# Supplementary Note: Substitutions in a Nanobody Against a Gibberellin Regulated Protein

The target was a gibberellin regulated protein from Pentapetalae: MAVVELSIAGGEGSVPIAECPSACSVRCSATHHRGQCMDVCIDCCGKCLCVPSGTIGHKDECPCYRDMKTKEGLPKCP

The starting nanobody, and the first reference: EVQLQASGGGLVQAGGSLRLSCAASRSISSFFLLGWYRQAPGKQRELVASISAYDNIEYPDSVKGRFAISRDNAENTVYLQMNSLKPEDTAVYYCNTMTRTGQQFWGQGTQVTVSS

The predicted pose of the binder on its target:
């Protein structure tokens, strides 16, 4: 019998820091601009410890990642 | 080409303390993740402590509260303070660095032996 403990979704801690490069590799796998995507994704994952599933969308999984903005006020994280 | 030199190991009685140092051949501020791992004979190498470029720190439950990782960017050195040592902490301790793309570099190990 398994006991499943509910965790608070989103934010820091859902991705172990050492897994950020591989999680970002998956996130960035569909873009023509992979180098740029990887650079930004790694920075966002290092700060948020979360990367949304899939190659696009699903940012509600990672509120920190979703809400991070450039200094121009545009969404930062792919 | 990163060279890592771990030092500070030795023989210590249970309950004692040791401080490990890992000197890097280039700036440690350029790495995504810095860490300490250990391997006892017949066991898999396991994470002991890590610190990221963003100061996120991780410890496994087996050492949490007893070990502390830190870094000194000016000295290009990563430290592991080990307190309240137990015989089960006996292992070869390795320092490790990881780049933003996931490439890892390993140092030579330093032996830590904790007698009861």
């Amino acid at each position: 019998m398994a006991v499943v403990e509910l965790s608070i979704a989103g934010g820091e801690g859902s991705v172990p820091i050492a897994e950020c490069p591989s999680a970002c590799s998956v996130r960035c796998s569909a873009t023509h601009h992979r180098g740029q995507c990887m650079d930004v994704c790694i920075d966002c994952c290092g700060k948020c410890l979360c990367v949304p599933s899939g190659t696009i969308g699903h940012k509600d999984e990672c509120p920190c990642y979703r809400d991070m903005k450039t200094k121009e006020g545009l969404p930062k994280c792919p | 080409e990163v060279q890592l030199q771990a030092s500070g190991g030795g023989l210590v009685q249970a309950g004692g303390s040791l401080r490990l140092s890992c000197a890097a051949s280039r700036s440690i501020s350029s790495f995504f993740l810095l860490g300490w791992y250990r391997q006892a004979p017949g066991k898999q190498r396991e994470l002991v402590a890590s610190i990221s470029a963003y100061d996120n720190i991780e410890y496994p439950d087996s050492v949490k509260g007893r070990f502390a990782i830190s870094r000194d960017n000016a000295e290009n050195t990563v430290y592991l303070q080990m307190n309240s040592l137990k015989p089960e902490d006996t292992a070869v301790y390795y320092c490790n660095t990881m780049t933003r793309t996931g490439q890892q570099f390993w140092g030579q190990g330093t032996q830590v032996t904790v007698s009861s």

All structures and binding outcomes given here were computed; none was measured in a laboratory.

## Contacts with I17, G46 and D39

The first candidate carried L33A/E58Q/R100K. In the starting design, L33 in CDR1 packed against the target's I17 and A18, E58 in CDR2 hydrogen-bonded to the backbone of I17, and R100 in CDR3 hydrogen-bonded to the backbone of D39 and packed against I42. Logged L33A/E58Q/R100K. Predicted affinity for the target: improved, and the candidate became the reference. A33 kept only light contact with I17, while Q58 hydrogen-bonded to the backbones of V15 and I17 and packed against P16. K100 kept its backbone hydrogen bond and formed modelled salt bridges with D39 and D43. Those opposite charges probably helped, though arginine is also positive, so charge alone does not explain the gain.

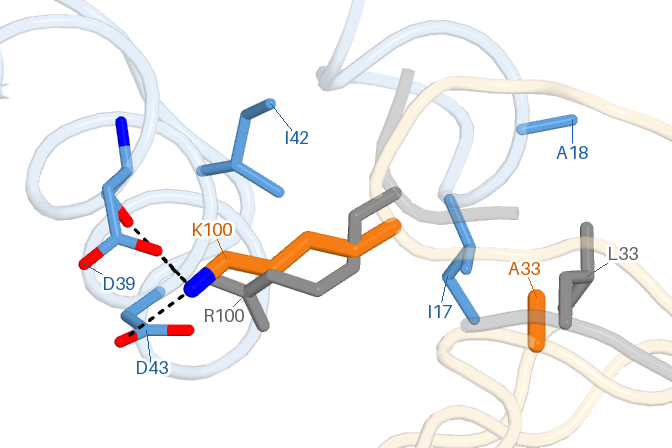
Close-up of L33A and R100K, with the old side chains in gray, the new ones in orange and the target's I17, A18, D39, I42 and D43 in blue. In every panel, a dashed line is a polar contact in that particular model; the text counts only contacts that most of the models share.

The next candidate carried F32S/N56L/G102S. F32 in CDR1 packed against the target's I17, C20, I42 and G46; N56 in CDR2 hydrogen-bonded to the backbone of G46 and packed against L49; G102 in CDR3 grazed P21. Taken together, F32S/N56L/G102S appeared to disfavor binding strongly in the prediction, and the reference stayed as it was. No dependable placement emerged, so the new contacts could not be read. Serine is small and polar, and probably could not replace the aromatic surface of F32.

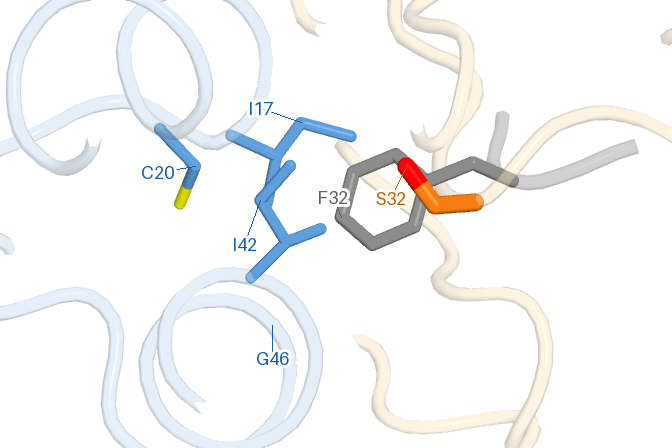
Close-up of F32S, with the target's I17, C20, I42 and G46.

A53I/N56V followed, both in CDR2. A53 had no steady contact with the target, and N56 touched G46 and L49 as before. Following A53I/N56V, the binder was predicted to bind the target more tightly, and both substitutions were carried forward. V56 gave up the hydrogen bond to G46 but packed against K47 and L49, while the neighboring S52 gained a hydrogen bond to the G46 backbone. I53 still made no steady contact. A nonpolar side chain probably suits the surface beside L49, although the two changes were not separated.

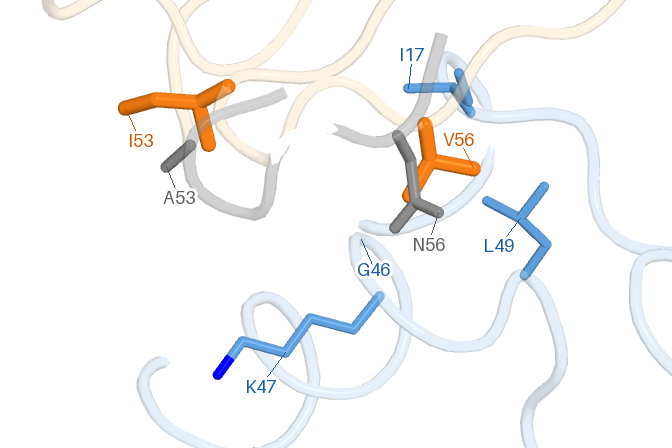
Close-up of A53I and N56V, with the target's I17, G46, K47 and L49.

The next candidate combined F32E/Q58W/T101L. F32 held the same four target residues, Q58 hydrogen-bonded to the backbones of V15 and I17 and packed against P16, I17 and L49, and T101 in CDR3 lightly touched P21. It was F32E/Q58W/T101L whose computed consequences were considered here: binding worsened greatly, and the reference was retained. The model gave no reliable placement. A negative charge at position 32, where phenylalanine had met largely nonpolar residues, is a likely contributor, but the three changes cannot be told apart.

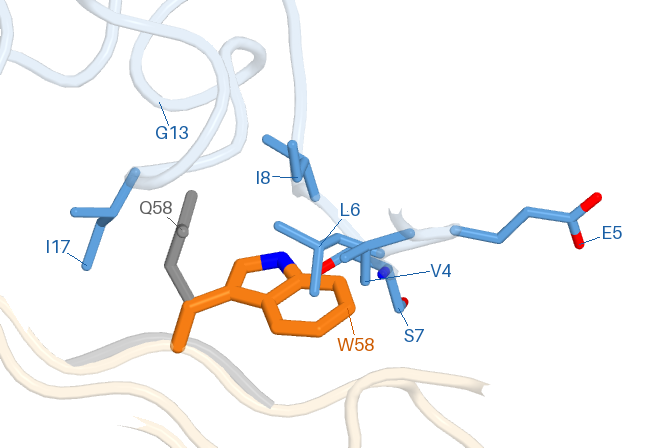
Close-up of Q58W, laid onto the earlier design's pose, with the target's V4, E5, L6, S7, I8, G13 and I17.

S52L/G102F came next. S52 packed against the target's I17 and hydrogen-bonded to the backbone of G46; G102 made slight contact with P21. CDR2 and CDR3 substitutions S52L/G102F in the binder: predicted to weaken binding to the target severely, so neither was kept. The interface could not be modelled with confidence. Leucine cannot form the side-chain hydrogen bond that S52 made, which may explain part of the loss.

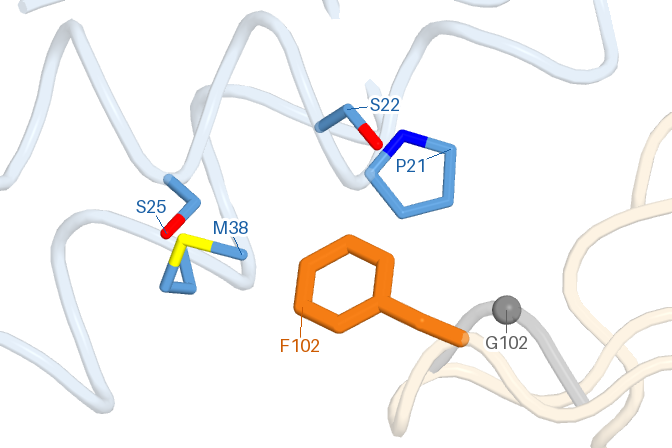
Close-up of G102F, with the target's P21, S22, S25 and M38.

## CDR2, positions 50 to 59

S50G/S52A tested two small side chains. S50 only brushed the target's I17, whereas S52 packed against I17 and hydrogen-bonded to the G46 backbone. Logged S50G/S52A. Predicted affinity for the target: worsened, though less drastically than in the previous candidate, and the reference stood. G50 still brushed I17 and A52 still packed there, but the hydrogen bond to G46 was gone. Y54 also lost its packing on G46, and K100 its salt bridge with D43. Alanine has no hydroxyl, which probably accounts for the missing hydrogen bond.

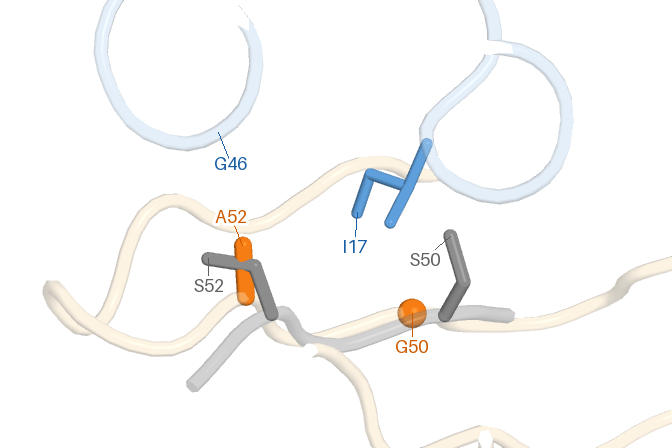
Close-up of S50G and S52A, with the target's I17 and G46.

In Y54S/Y59T, Y54 had hydrogen-bonded to the target's D43 and packed against D43, G46 and K47, while Y59 had no steady contact. Taken as a pair, Y54S/Y59T appeared to disfavor binding by a wide margin in the prediction, and the reference was unchanged. S54 was left with faint contact to G46 and K47 and none to D43; T59, like Y59, touched nothing steadily. The loss of the large aromatic side chain at position 54 is the likelier cause.

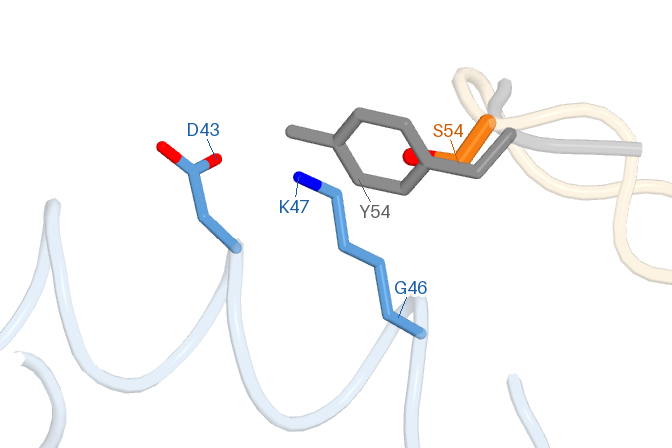
Close-up of Y54S, with the target's D43, G46 and K47.

I51K/S52T/I57T changed three CDR2 positions. I51 grazed the target's I17, S52 packed against I17 and hydrogen-bonded to the G46 backbone, and I57 had no steady contact. Following I51K/S52T/I57T, the binder was expected to bind the target more tightly, and all three substitutions entered the reference. T52 kept both earlier contacts and added packing on G46. T57 lightly met I17 and L49, K51 still grazed I17, and F32 no longer packed against I17. Threonine keeps serine's hydroxyl and adds a methyl group, which probably helped at position 52; the other two contributions remain unresolved.

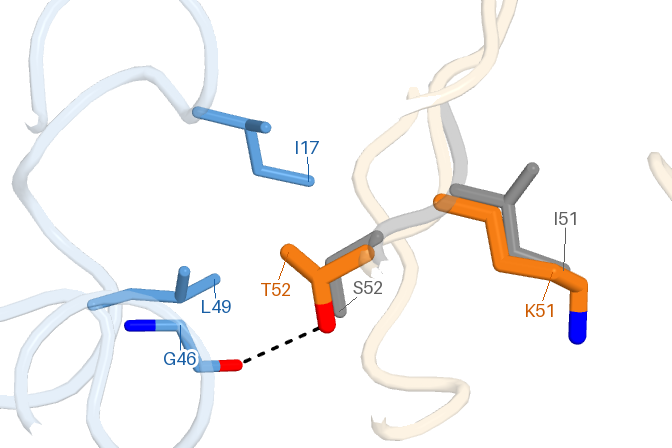
Close-up of I51K and S52T, with the target's I17, G46 and L49.

## CDR1 and CDR2 against I17, G46 and D43

A33Q/T52I/Y54Q altered one slight contact and two substantial ones. A33 brushed the target's I17, T52 packed against I17 and G46 and hydrogen-bonded to the G46 backbone, and Y54 held D43, G46 and K47. It was A33Q/T52I/Y54Q whose modelled effect was examined: binding worsened greatly, and the reference remained. No trustworthy placement was obtained. Isoleucine lacks a hydroxyl and glutamine lacks an aromatic ring, so both main contacts were probably compromised.

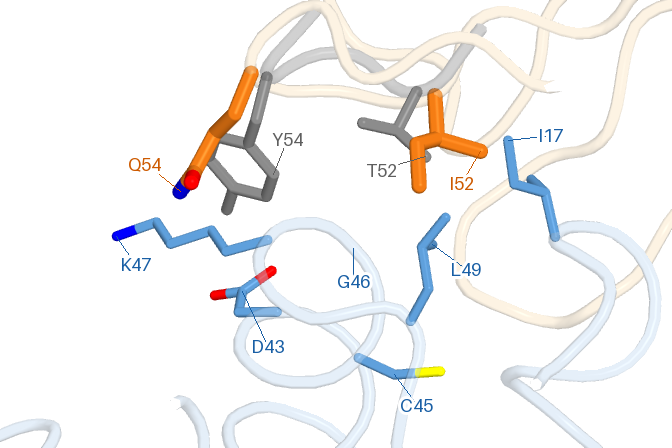
Close-up of T52I and Y54Q, laid onto the earlier design's pose, with the target's I17, D43, C45, G46, K47 and L49.

F32S/Y54N/M98I reached all three CDRs. F32 now packed against the target's C20, I42 and G46, Y54 held D43, G46 and K47, and M98 in CDR3 packed against A18 and P21. Substitutions F32S/Y54N/M98I in the binder: computed to weaken binding to the target profoundly, and none was adopted. The contacts could not be resolved. Two aromatic side chains had been exchanged for smaller polar ones, a probable cause; the effect of M98I cannot be judged.

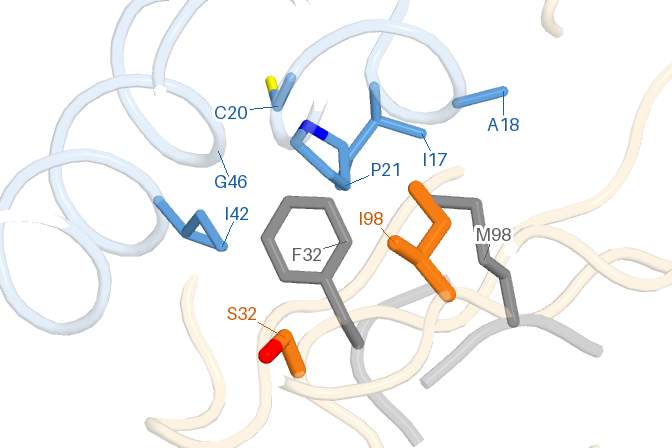
Close-up of F32S and M98I, with the target's I17, A18, C20, P21, I42 and G46.

With F32Q/S50T, the aromatic contact with C20, I42 and G46 was again at stake, while S50 only brushed I17. Logged F32Q/S50T. Predicted affinity for the target: much worsened, with the reference kept. Q32 hydrogen-bonded to the I42 backbone and packed against I42, but lost C20 and G46. T50, A33 and M98 all packed against I17, yet Q58 lost its packing there and K100 its salt bridge with D43. The new contacts evidently did not compensate, perhaps because glutamine is polar and not aromatic.

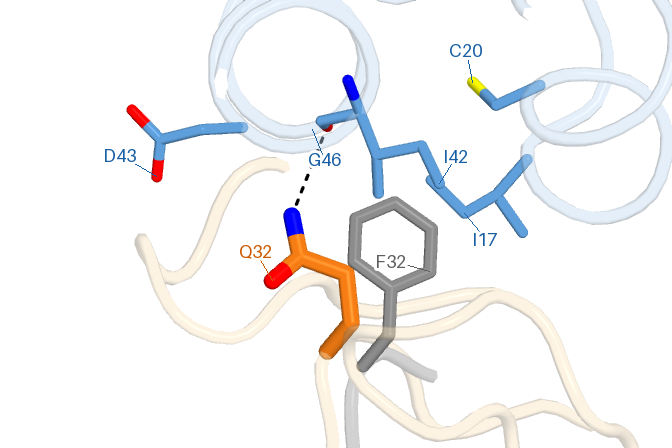
Close-up of F32Q, with the target's I17, C20, I42, D43 and G46.

F32Y/T57W/Q58W placed three aromatic side chains. F32 packed against the target's C20, I42 and G46, T57 lightly met I17 and L49, and Q58 hydrogen-bonded to the V15 and I17 backbones while packing against P16, I17 and L49. Taken together, F32Y/T57W/Q58W appeared strongly unfavorable to binding in the prediction, and the reference held. The binder shifted on the target. Y32 gained packing on I17 and hydrogen bonds to the I42 and G46 backbones, and A33 and M98 packed against I17. However, W58 kept only L49, W57 merely grazed V4, and K100 lost its salt bridge with D39. The bulk of the two tryptophans may have forced the shift.

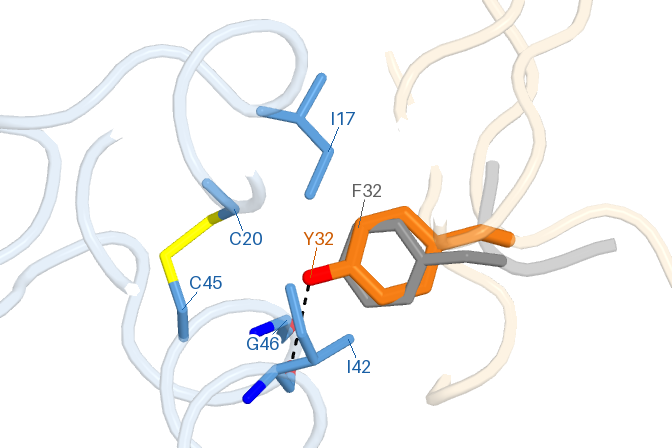
Close-up of F32Y, with the target's I17, C20, I42, C45 and G46.

## CDR2 and CDR3, with F32

T52I/Q58L/G102R replaced two hydrogen-bonding residues, T52 at the target's G46 and Q58 at V15 and I17, along with G102, which grazed P21. Following T52I/Q58L/G102R, the binder was predicted to bind the target far less tightly, and the reference stayed in place. The model offered no firm placement. Isoleucine and leucine side chains cannot hydrogen-bond, so those links were probably lost; the part played by G102R is unknown.

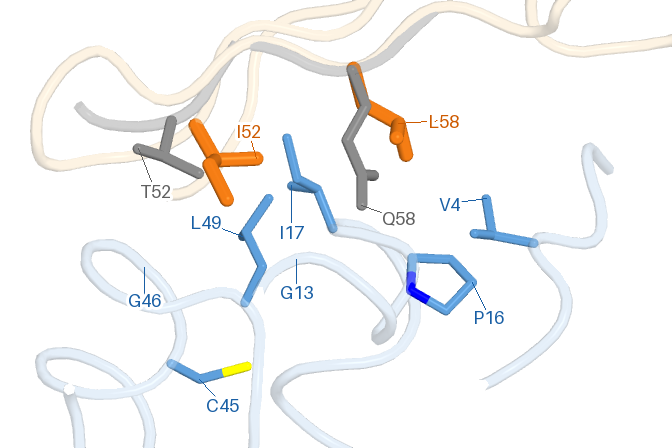
Close-up of T52I and Q58L, laid onto the earlier design's pose, with the target's V4, G13, P16, I17, C45, G46 and L49.

F32M/Y54G/T101I began from F32 on C20, I42 and G46, Y54 on D43, G46 and K47, and T101 lightly touching P21. It was F32M/Y54G/T101I whose computed consequences came next: binding worsened greatly, leaving the reference unaltered. M32 kept C20 and I42 but lost G46. G54 retained only faint contact with G46 and K47, and I101 still touched P21 lightly. M98 gained I17, but Q58 lost both backbone hydrogen bonds and its packing on P16. Glycine has no side chain to replace tyrosine's, a likely part of the loss.

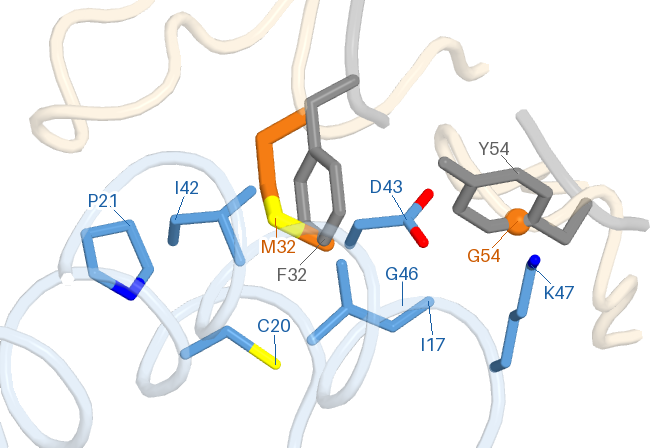
Close-up of F32M and Y54G, with the target's I17, C20, P21, I42, D43, G46 and K47.

S50M/Q58Y/T101V changed S50, which brushed the target's I17, Q58, with its V15, I17, P16 and L49 contacts, and T101, which slightly touched P21. Substitutions S50M/Q58Y/T101V in the binder: modelled as weakening binding to the target severely, and the reference was retained. No contacts could be assigned with confidence. Larger side chains at positions 50 and 58 may have fitted poorly, but the cause was not isolated.

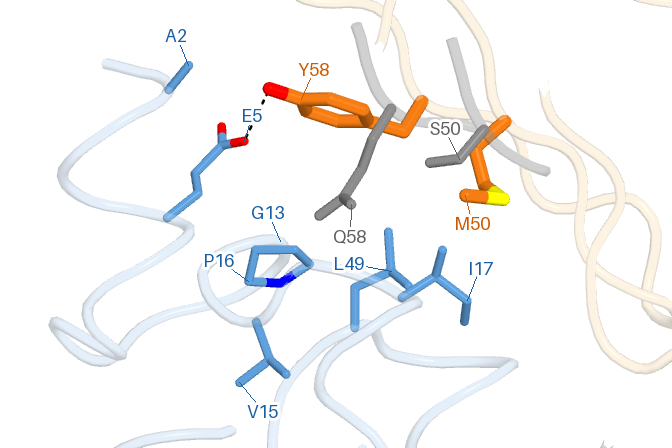
Close-up of S50M and Q58Y, with the target's A2, E5, G13, V15, P16, I17 and L49.

A33F/S50I/G102M enlarged three residues that made only slight contacts, A33 and S50 with the target's I17 and G102 with P21. Logged A33F/S50I/G102M. Predicted affinity for the target: much worsened, and the reference was not replaced. A reliable placement was again missing. Added bulk where contact was already close is a plausible explanation.

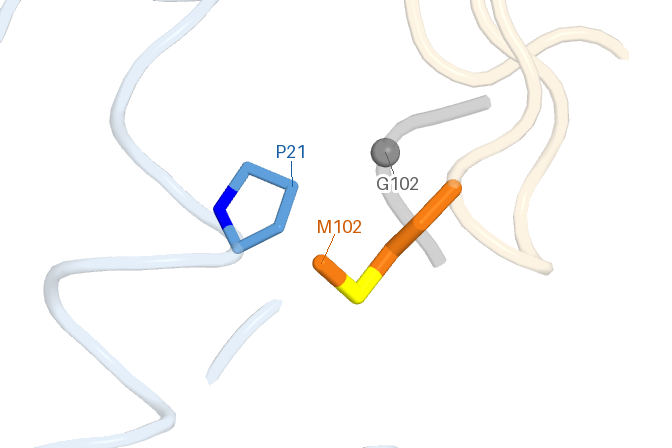
Close-up of G102M, laid onto the earlier design's pose, with the target's P21.

F32Y/T52I/Y54T altered three established contacts: F32 with C20, I42 and G46, T52 with I17 and G46, and Y54 with D43, G46 and K47. Taken together, F32Y/T52I/Y54T appeared to disfavor binding heavily in the prediction, so the reference persisted. The new interface remained undefined. Losing the hydroxyl at position 52 and the aromatic ring at position 54 probably mattered; F32Y cannot be assessed separately.

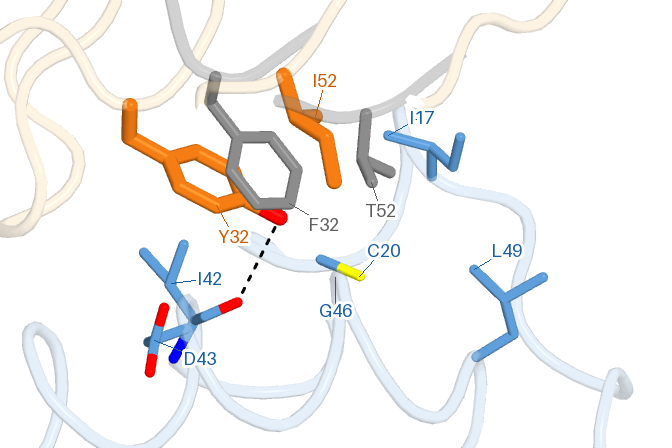
Close-up of F32Y and T52I, with the target's I17, C20, I42, D43, G46 and L49.

T52M/G102W paired T52, which packed against the target's I17 and G46 and hydrogen-bonded to the G46 backbone, with G102, which grazed P21. Following T52M/G102W, the binder was expected to bind the target much less tightly, and the reference was kept. No credible placement was found. Methionine lacks threonine's hydroxyl and tryptophan is far larger than glycine; either change could have contributed.

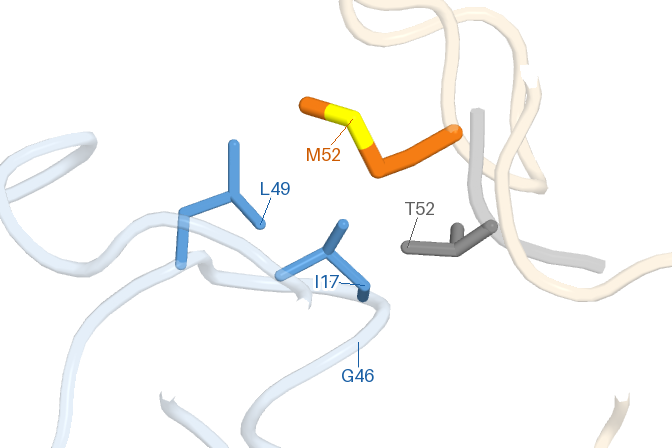
Close-up of T52M, with the target's I17, G46 and L49.

F32Y/S50E/T57I affected F32 on C20, I42 and G46, S50 near I17, and T57 near I17 and L49. It was F32Y/S50E/T57I whose predicted effect was recorded: binding worsened greatly, and the reference was left intact. The placement was too uncertain to show contacts. A charged glutamate near nonpolar I17 is one possible cause among the three changes.

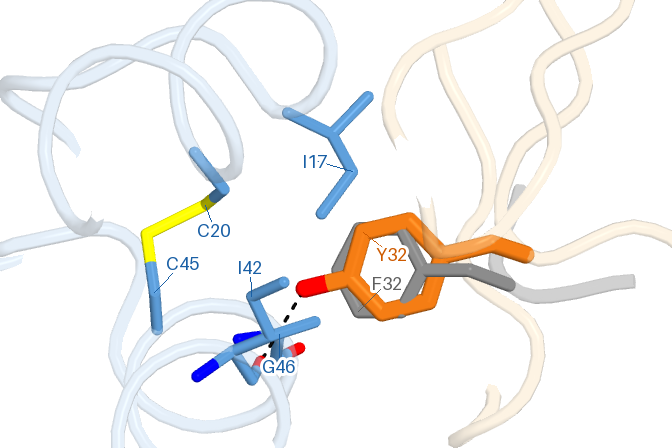
Close-up of F32Y, with the target's I17, C20, I42, C45 and G46.

The best design overall was therefore the reference carrying L33A/I51K/S52T/A53I/N56V/I57T/E58Q/R100K, predicted to bind far better than the starting design, with moderate confidence in its interface: EVQLQASGGGLVQAGGSLRLSCAASRSISSFFALGWYRQAPGKQRELVASKTIYDVTQYPDSVKGRFAISRDNAENTVYLQMNSLKPEDTAVYYCNTMTKTGQQFWGQGTQVTVSS

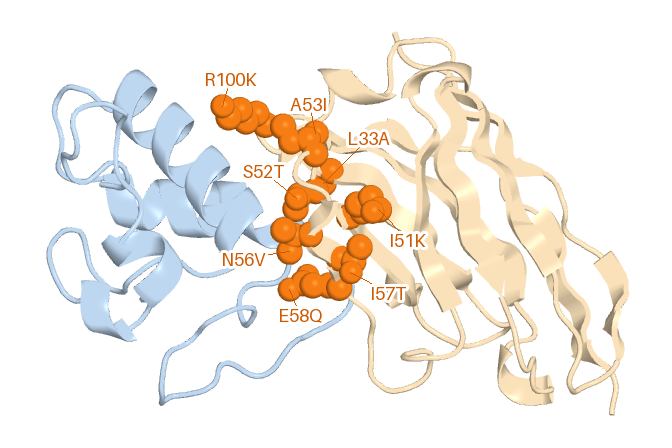
The whole final complex, with the target in pale blue, the binder in pale orange and the side chains that differ from the start shown as orange spheres.

## What this target wants from a binder

The predictions favor an aromatic side chain at position 54, where tyrosine reaches the target's D43, G46 and K47; serine, threonine, asparagine, glutamine and glycine all accompanied large losses. They also favor phenylalanine at position 32, against C20, I42 and G46. Every replacement there fared far worse, tyrosine included, but always alongside other changes.

At position 52, a small side chain with a hydroxyl is favored, threonine being in the best design; alanine, leucine, isoleucine and methionine all accompanied losses. Glutamine is favored at position 58, near V15, I17, P16 and L49, whereas tryptophan, tyrosine and leucine appeared only in losing combinations. Valine at position 56 suits K47 and L49, and lysine at position 100 suits the acidic D39 and D43, though both arrived with other substitutions. M98 is best left alone, as its only replacement was never tested separately.

Where contact is slight, the predictions favor restraint: alanine at position 33, serine at position 50, threonine at positions 57 and 101, and glycine at position 102. Larger side chains there never accompanied a gain, although none was tested alone. The main things to avoid are losing the aromatic contacts, removing the hydrogen-bonding groups at positions 52 and 58, and adding bulk near I17 and P21.